The starting design is a 122-residue nanobody that sits mainly against loops of its target, a DinB superfamily protein from unclassified Candidatus Hydrogenedentes. All structures and binding effects described here are computed, and none has been tested experimentally.

Target sequence: MDHFDSTCITRLCNALHSIEEDALPRWGTLTKSAMINHFIWMIRHSMGRSFLVPDYSTFLSRTLSKKLVLSGVRALPKNRCLPAHLCKQGISDQETGDLETLQALMEEYLDLVQTGDLEPAPHPRYGRLTIDEWDRLHMLHFEHHLQQFNRSMR

Starting design: QVQLQESGGGLVQAGGSLRLSCAASGNTDGIGTMGWYRQAPGKEREFVASINRQGITDYADSVKGRFTISRDNAKNTVYLQMNSLKPEDTAVYYCAVVQRSPRRRYLATLYWGQGTQVTVSS

Numbering is sequential along each chain, with no antibody scheme. The binder's Thr33, in CDR1, hydrogen-bonds to target Asp22 and joins Val98 of CDR3 and framework Tyr37 around target Leu24. Target Arg26 rests on the binder's Phe47 and forms a salt bridge with Asp58 of CDR2. The binder's Leu110 and Trp112 cover target Thr29, while its Arg104 pairs with target Asp93.

The first step changes tyrosine 106 to aspartate and leucine 110 to arginine, both in CDR3. The tyrosine lies against target Gly97 and Asp98, its backbone bonded to target Ser33, and the leucine meets target Thr29. The result is a far looser predicted binder than the start. No reliable pose emerges, perhaps because aspartate repels target Asp98 or because arginine puts charge where a nonpolar group belongs.

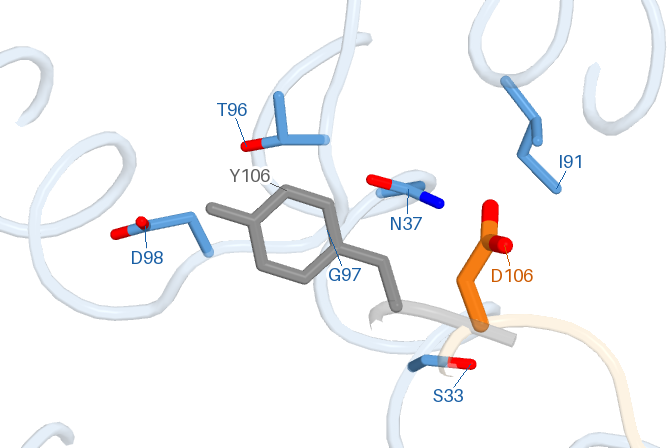
Tyrosine 106 to aspartate near target Ser33, Gly97 and Asp98, with the old side chain gray, the new one orange and target residues blue. Each close-up shows one of several predicted models, with close polar atoms joined by dashes; the text counts only contacts that most of the models share.

Next come tyrosine 59 to threonine, at a CDR2 position grazing target Arg26, and tyrosine 106 to arginine, beside target Gly97 and Asp98. So, variant versus start: they are predicted to bind about equally. Arg106 loses the packing but keeps the backbone hydrogen bond to target Ser33, suggesting that the ring is dispensable. The start stays in place.

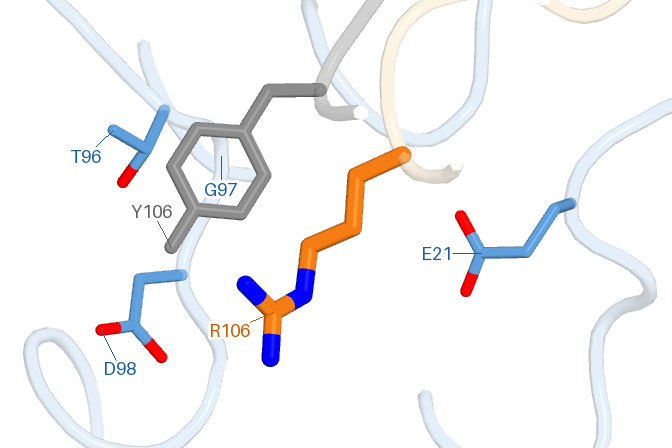
Tyrosine 106 to arginine among target Glu21, Thr96, Gly97 and Asp98.

Aspartate 58 to threonine and tyrosine 59 to lysine alter the salt-bridge partner of target Arg26 and its lightly touching neighbor. Predicted engagement with the target fades relative to the start. Neither new residue holds a steady contact. The lost charge pair is the likely cause, though a lysine near the target's arginine may also be unfavorable.

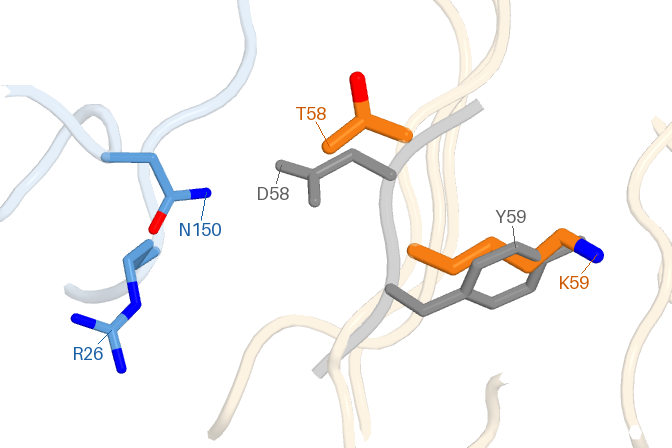
Aspartate 58 to threonine and tyrosine 59 to lysine, with target Arg26 and Asn150.

Threonine 33 to valine and aspartate 58 to leucine replace the polar partners of target Asp22 and Arg26. Summed up against the start, the prediction is much worse, and the model cannot place the binder with confidence. Valine has threonine's shape without its hydroxyl, and leucine has no charge, so two polar anchors probably disappear together.

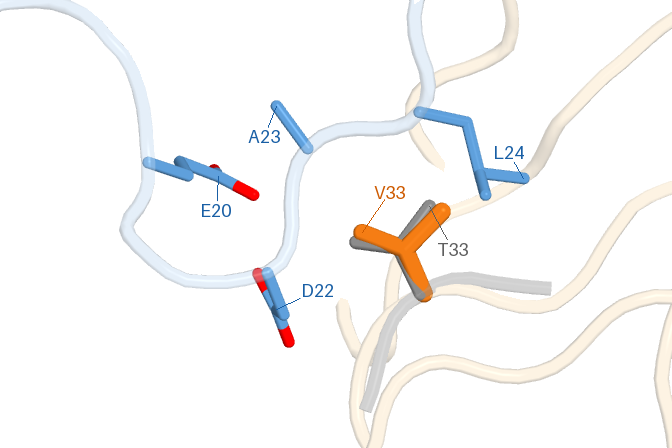
Threonine 33 to valine beside target Asp22 and Leu24.

Alanine 108 to phenylalanine and leucine 110 to phenylalanine follow in CDR3, where the alanine skims target Thr31 and Ser33 and the leucine meets target Thr29. Predicted affinity after these substitutions: improved, making this the best design so far. Phe108 lies against target Glu21 and Asp22, and Phe110 spans target Leu24, Pro25 and Thr29. The binder's Tyr106 trades its earlier contacts for target Glu21, and its Arg104 now packs against target Asp93. Broader coverage of the loop plausibly explains the gain, though neither ring can be credited alone.

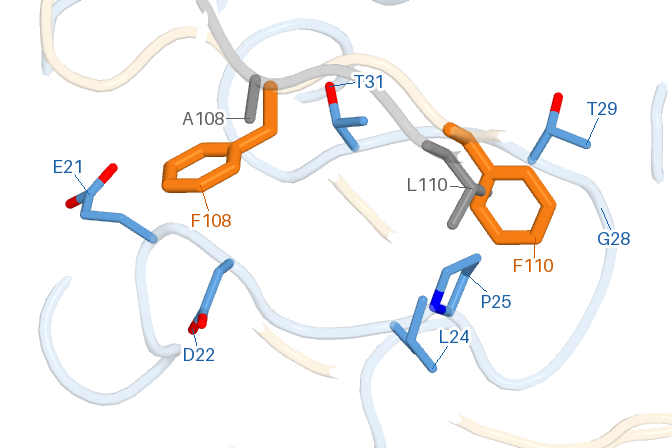
Alanine 108 and leucine 110, each to phenylalanine, with target Glu21, Asp22, Leu24, Pro25 and Thr29.

On that design, tyrosine 106 to glycine and phenylalanine 108 to tyrosine change two rings touching target Glu21. Judged against the best design so far, they confer essentially no change in predicted binding and are not kept. Gly106 retains only faint contacts, Tyr108 adds target Thr31, and the binder's Arg104 loses its packing on target Asp93. These effects may be small or may cancel.

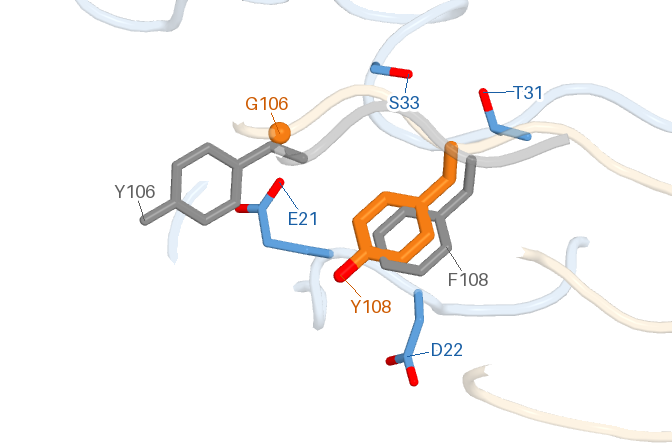
Tyrosine 106 to glycine and phenylalanine 108 to tyrosine, with target Glu21, Asp22, Thr31 and Ser33.

Now under evaluation are glycine 35 to valine, at a CDR1 position just reaching target Leu24, and threonine 109 to methionine, at a CDR3 position against target Gln89. The resulting binder is predicted to be far looser than the best design so far. It has no dependable pose to inspect, but a branched side chain in glycine's place may crowd target Leu24.

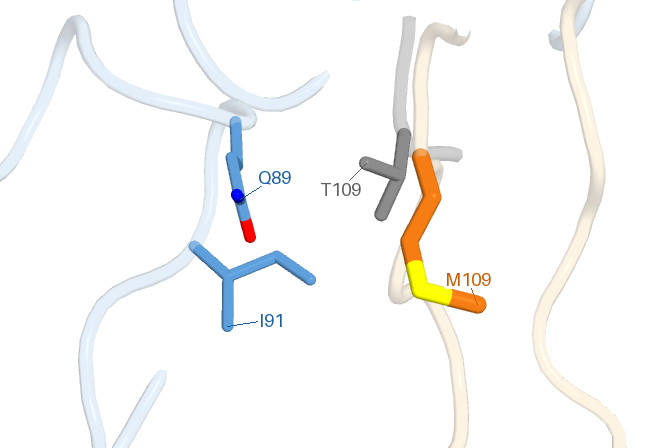
Threonine 109 to methionine, overlaid on the earlier design's pose, near target Gln89 and Ile91.

Threonine 33 to leucine replaces the hydrogen-bond partner of target Asp22, and alanine 96 to isoleucine enlarges a CDR3 residue grazing target Leu24. This variant versus the best design so far: its computed binding is far weaker. The pose becomes uncertain, possibly through lost hydrogen bonds, excess bulk around target Leu24, or both.

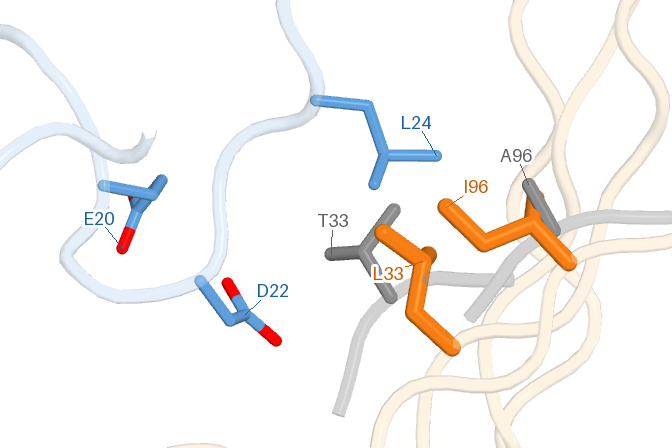
Threonine 33 to leucine and alanine 96 to isoleucine, with target Glu20, Asp22 and Leu24.

Tyrosine 59 to phenylalanine removes a hydroxyl near target Arg26, while valine 98 to threonine adds one against target Asp22 and Leu24. Modeled engagement remains about steady, and the pair is set aside. Phe59 still only brushes the arginine. Thr98 hydrogen-bonds to the backbone of target Asp22 but gives up target Leu24, which may be an even trade.

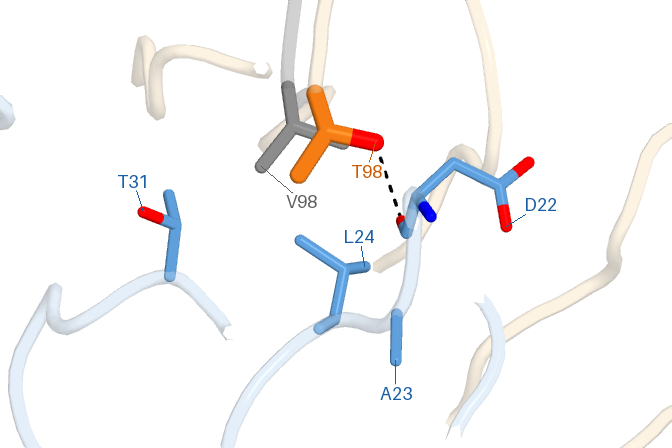
Valine 98 to threonine among target Asp22, Ala23, Leu24 and Thr31.

The next step makes arginine 104 to asparagine and leucine 107 to histidine. The arginine hydrogen-bonds to the backbone of target Ser92 and Asp93, and the leucine skims target Ser33 and Ile91. In a word, the prediction is neutral, so the best design so far stands. Asn104 bonds to the backbone of target Glu95 instead, His107 stays marginal, and the binder's Tyr106 leaves target Glu21. This edge of the interface seems adaptable.

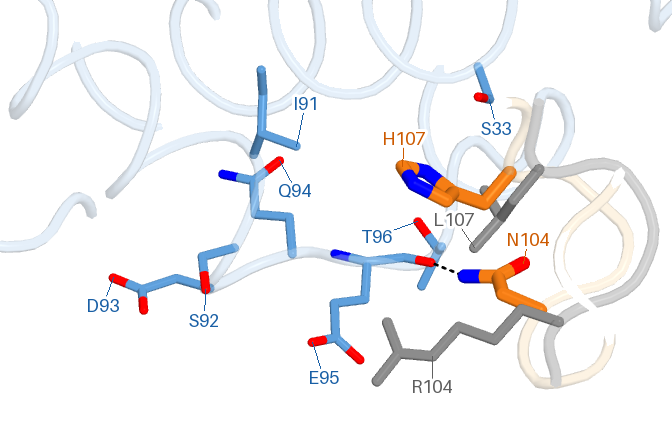
Arginine 104 to asparagine and leucine 107 to histidine, with target Ser33 and Ile91 through Thr96.

Glycine 35 to proline, next to target Leu24, comes with phenylalanine 108 to tyrosine, against target Glu21 and Asp22. Predicted affinity relative to the best design so far: greatly reduced, with no trustworthy pose. Since Tyr108 is tolerated in an earlier pairing, suspicion falls on proline, which adds bulk, restricts the backbone and removes a hydrogen-bond donor.

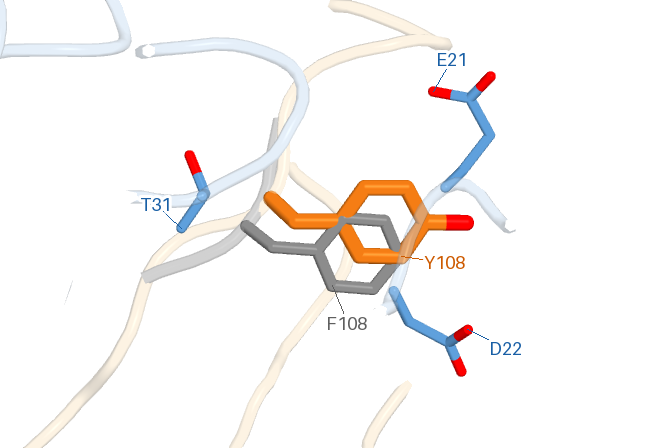
Phenylalanine 108 to tyrosine near target Glu21, Asp22 and Thr31.

Glycine 32 to lysine and alanine 96 to glycine change residues that lightly touch target Asp22 and Leu24, respectively. Judged against the best design so far, they confer diminished predicted binding. Yet Lys32 packs against target Asp22, the binder's Ser50 closes on target Leu24, and its Tyr106 and Phe108 gain backbone hydrogen bonds to target Ser33. The contacts do not explain this loss.

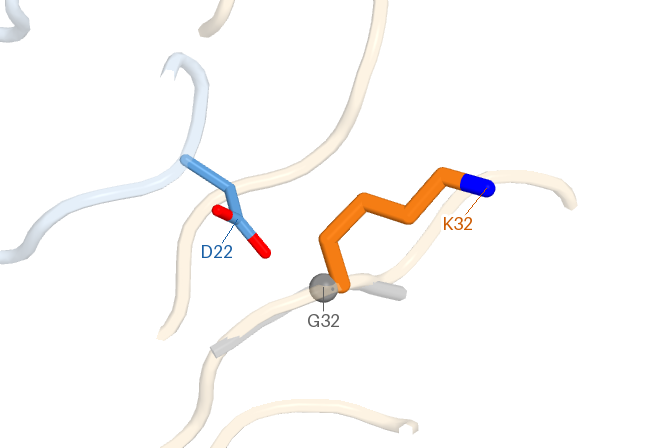
Glycine 32 to lysine beside target Asp22.

Glycine 35 to methionine and serine 50 to methionine are evaluated next, both at the fringe of target Leu24. The result is a far looser predicted binder than the best design so far, with no settled pose. Every replacement of the binder's Gly35 ends this way, suggesting that the target's leucine needs the space, although each comes with a second substitution.

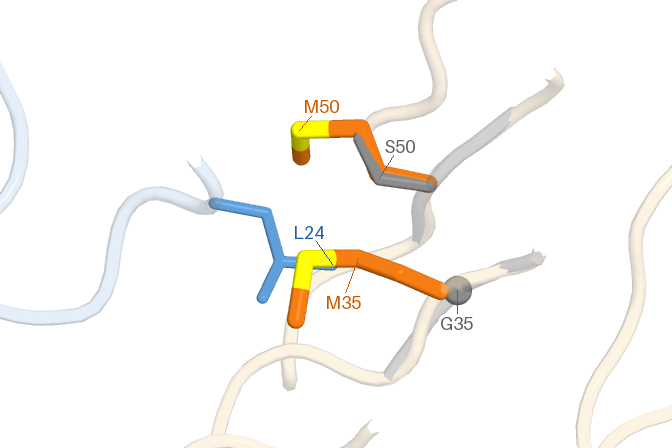
Glycine 35 and serine 50, each to methionine, overlaid on the earlier design's pose around target Leu24.

Threonine 33 to asparagine again changes the partner of target Asp22, and tyrosine 106 to lysine removes a ring from target Glu21. So, variant versus the best design so far: predicted binding is about the same, and neither substitution is kept. Asn33 hydrogen-bonds to target Glu20 while still touching target Asp22 and Leu24. Lys106 meets target Thr96, and the binder's Phe108 gains a backbone bond to target Ser33. Unlike valine or leucine, asparagine offers a polar side chain, which may be why it is tolerated.

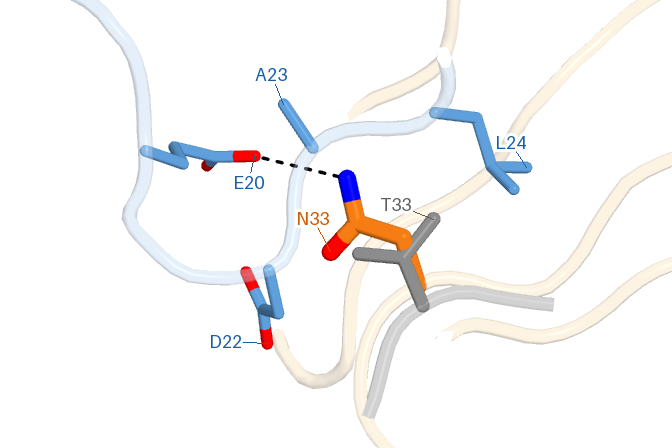
Threonine 33 to asparagine with target Glu20, Asp22 and Leu24.

Valine 98 to methionine lengthens a side chain against target Asp22 and Leu24, and threonine 109 to glutamate replaces one against target Gln89. Predicted engagement intensifies, and this becomes the best design so far. Met98 keeps valine's contacts and adds target Ala23 and Thr31. Glu109 has no lasting contact, and the binder's Tyr106 leaves target Glu21. Flexible methionine probably fits the loop more fully, though a contribution from glutamate cannot be excluded.

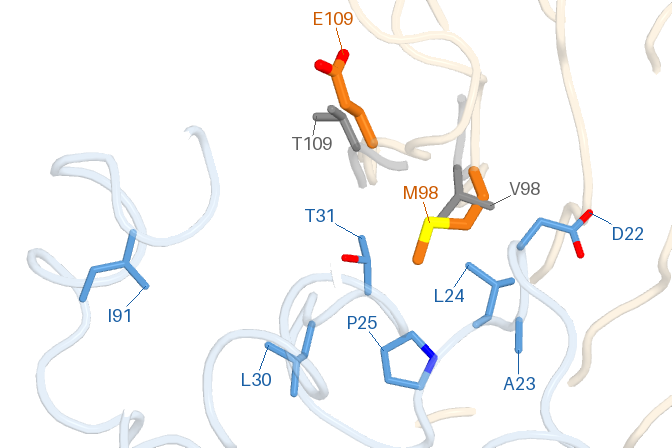
Valine 98 to methionine and threonine 109 to glutamate, with target Asp22, Ala23, Leu24, Thr31 and Ile91.

Glycine 32 to tyrosine and tyrosine 59 to methionine alter residues grazing target Asp22 and Arg26, respectively. In a word, the prediction against the best design so far is worse. Tyr32 lies against target Asp22, Met59 stays peripheral, and the binder's Tyr37 and Phe47 gain contacts with target Leu24 and Arg26. Added contacts again fail to explain the outcome, but CDR1 may need a backbone shape that glycine adopts most easily.

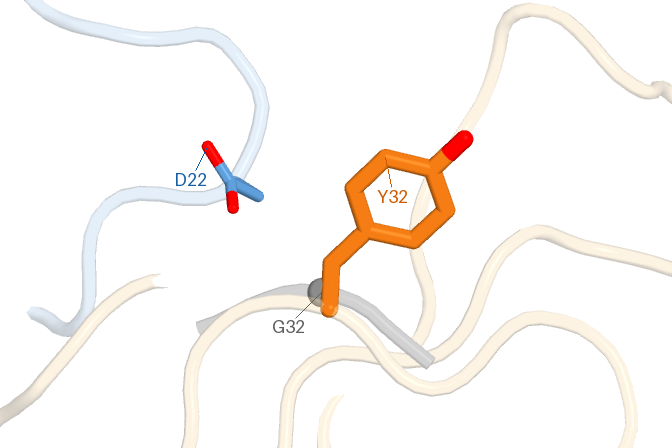
Glycine 32 to tyrosine beside target Asp22.

The best design overall carries valine 98 to methionine, alanine 108 to phenylalanine, threonine 109 to glutamate and leucine 110 to phenylalanine. Its interface is confidently modeled, and it is predicted to bind far better than the start.

Final design: QVQLQESGGGLVQAGGSLRLSCAASGNTDGIGTMGWYRQAPGKEREFVASINRQGITDYADSVKGRFTISRDNAKNTVYLQMNSLKPEDTAVYYCAVMQRSPRRRYLFEFYWGQGTQVTVSS

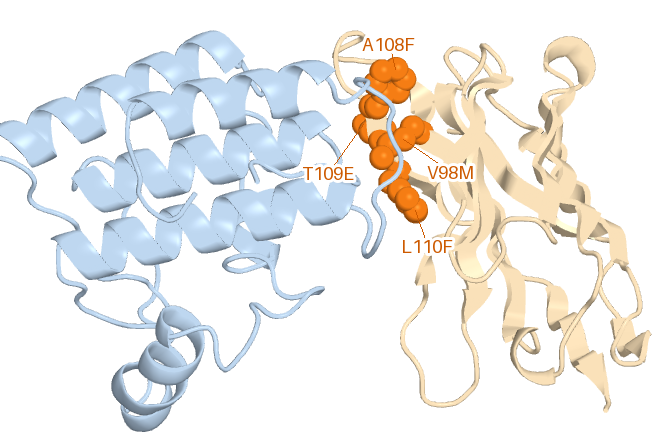
The final complex, with the target pale blue, the binder pale orange and side chains that differ from the start as orange spheres.

The predictions favor a binder that covers the target loop from Glu21 to Thr31 with large nonpolar CDR3 side chains: methionine at 98 and aromatic rings at 108 and 110, alongside framework Tyr37, Phe47 and Trp112. They also favor a small hydrogen-bonding residue at binder position 33, near target Asp22, and aspartate at 58, opposite target Arg26. Binder positions 59, 104, 106 and 107 appear more forgiving.

Because the substitutions come in pairs, each positional preference is an inference. With that caution, the predictions favor keeping the binder's Gly32, Gly35 and Ala96. They argue against crowding target Leu24 from binder positions 35, 50 or 96, making the polar anchors hydrophobic, or combining an acid at binder position 106 with arginine at 110.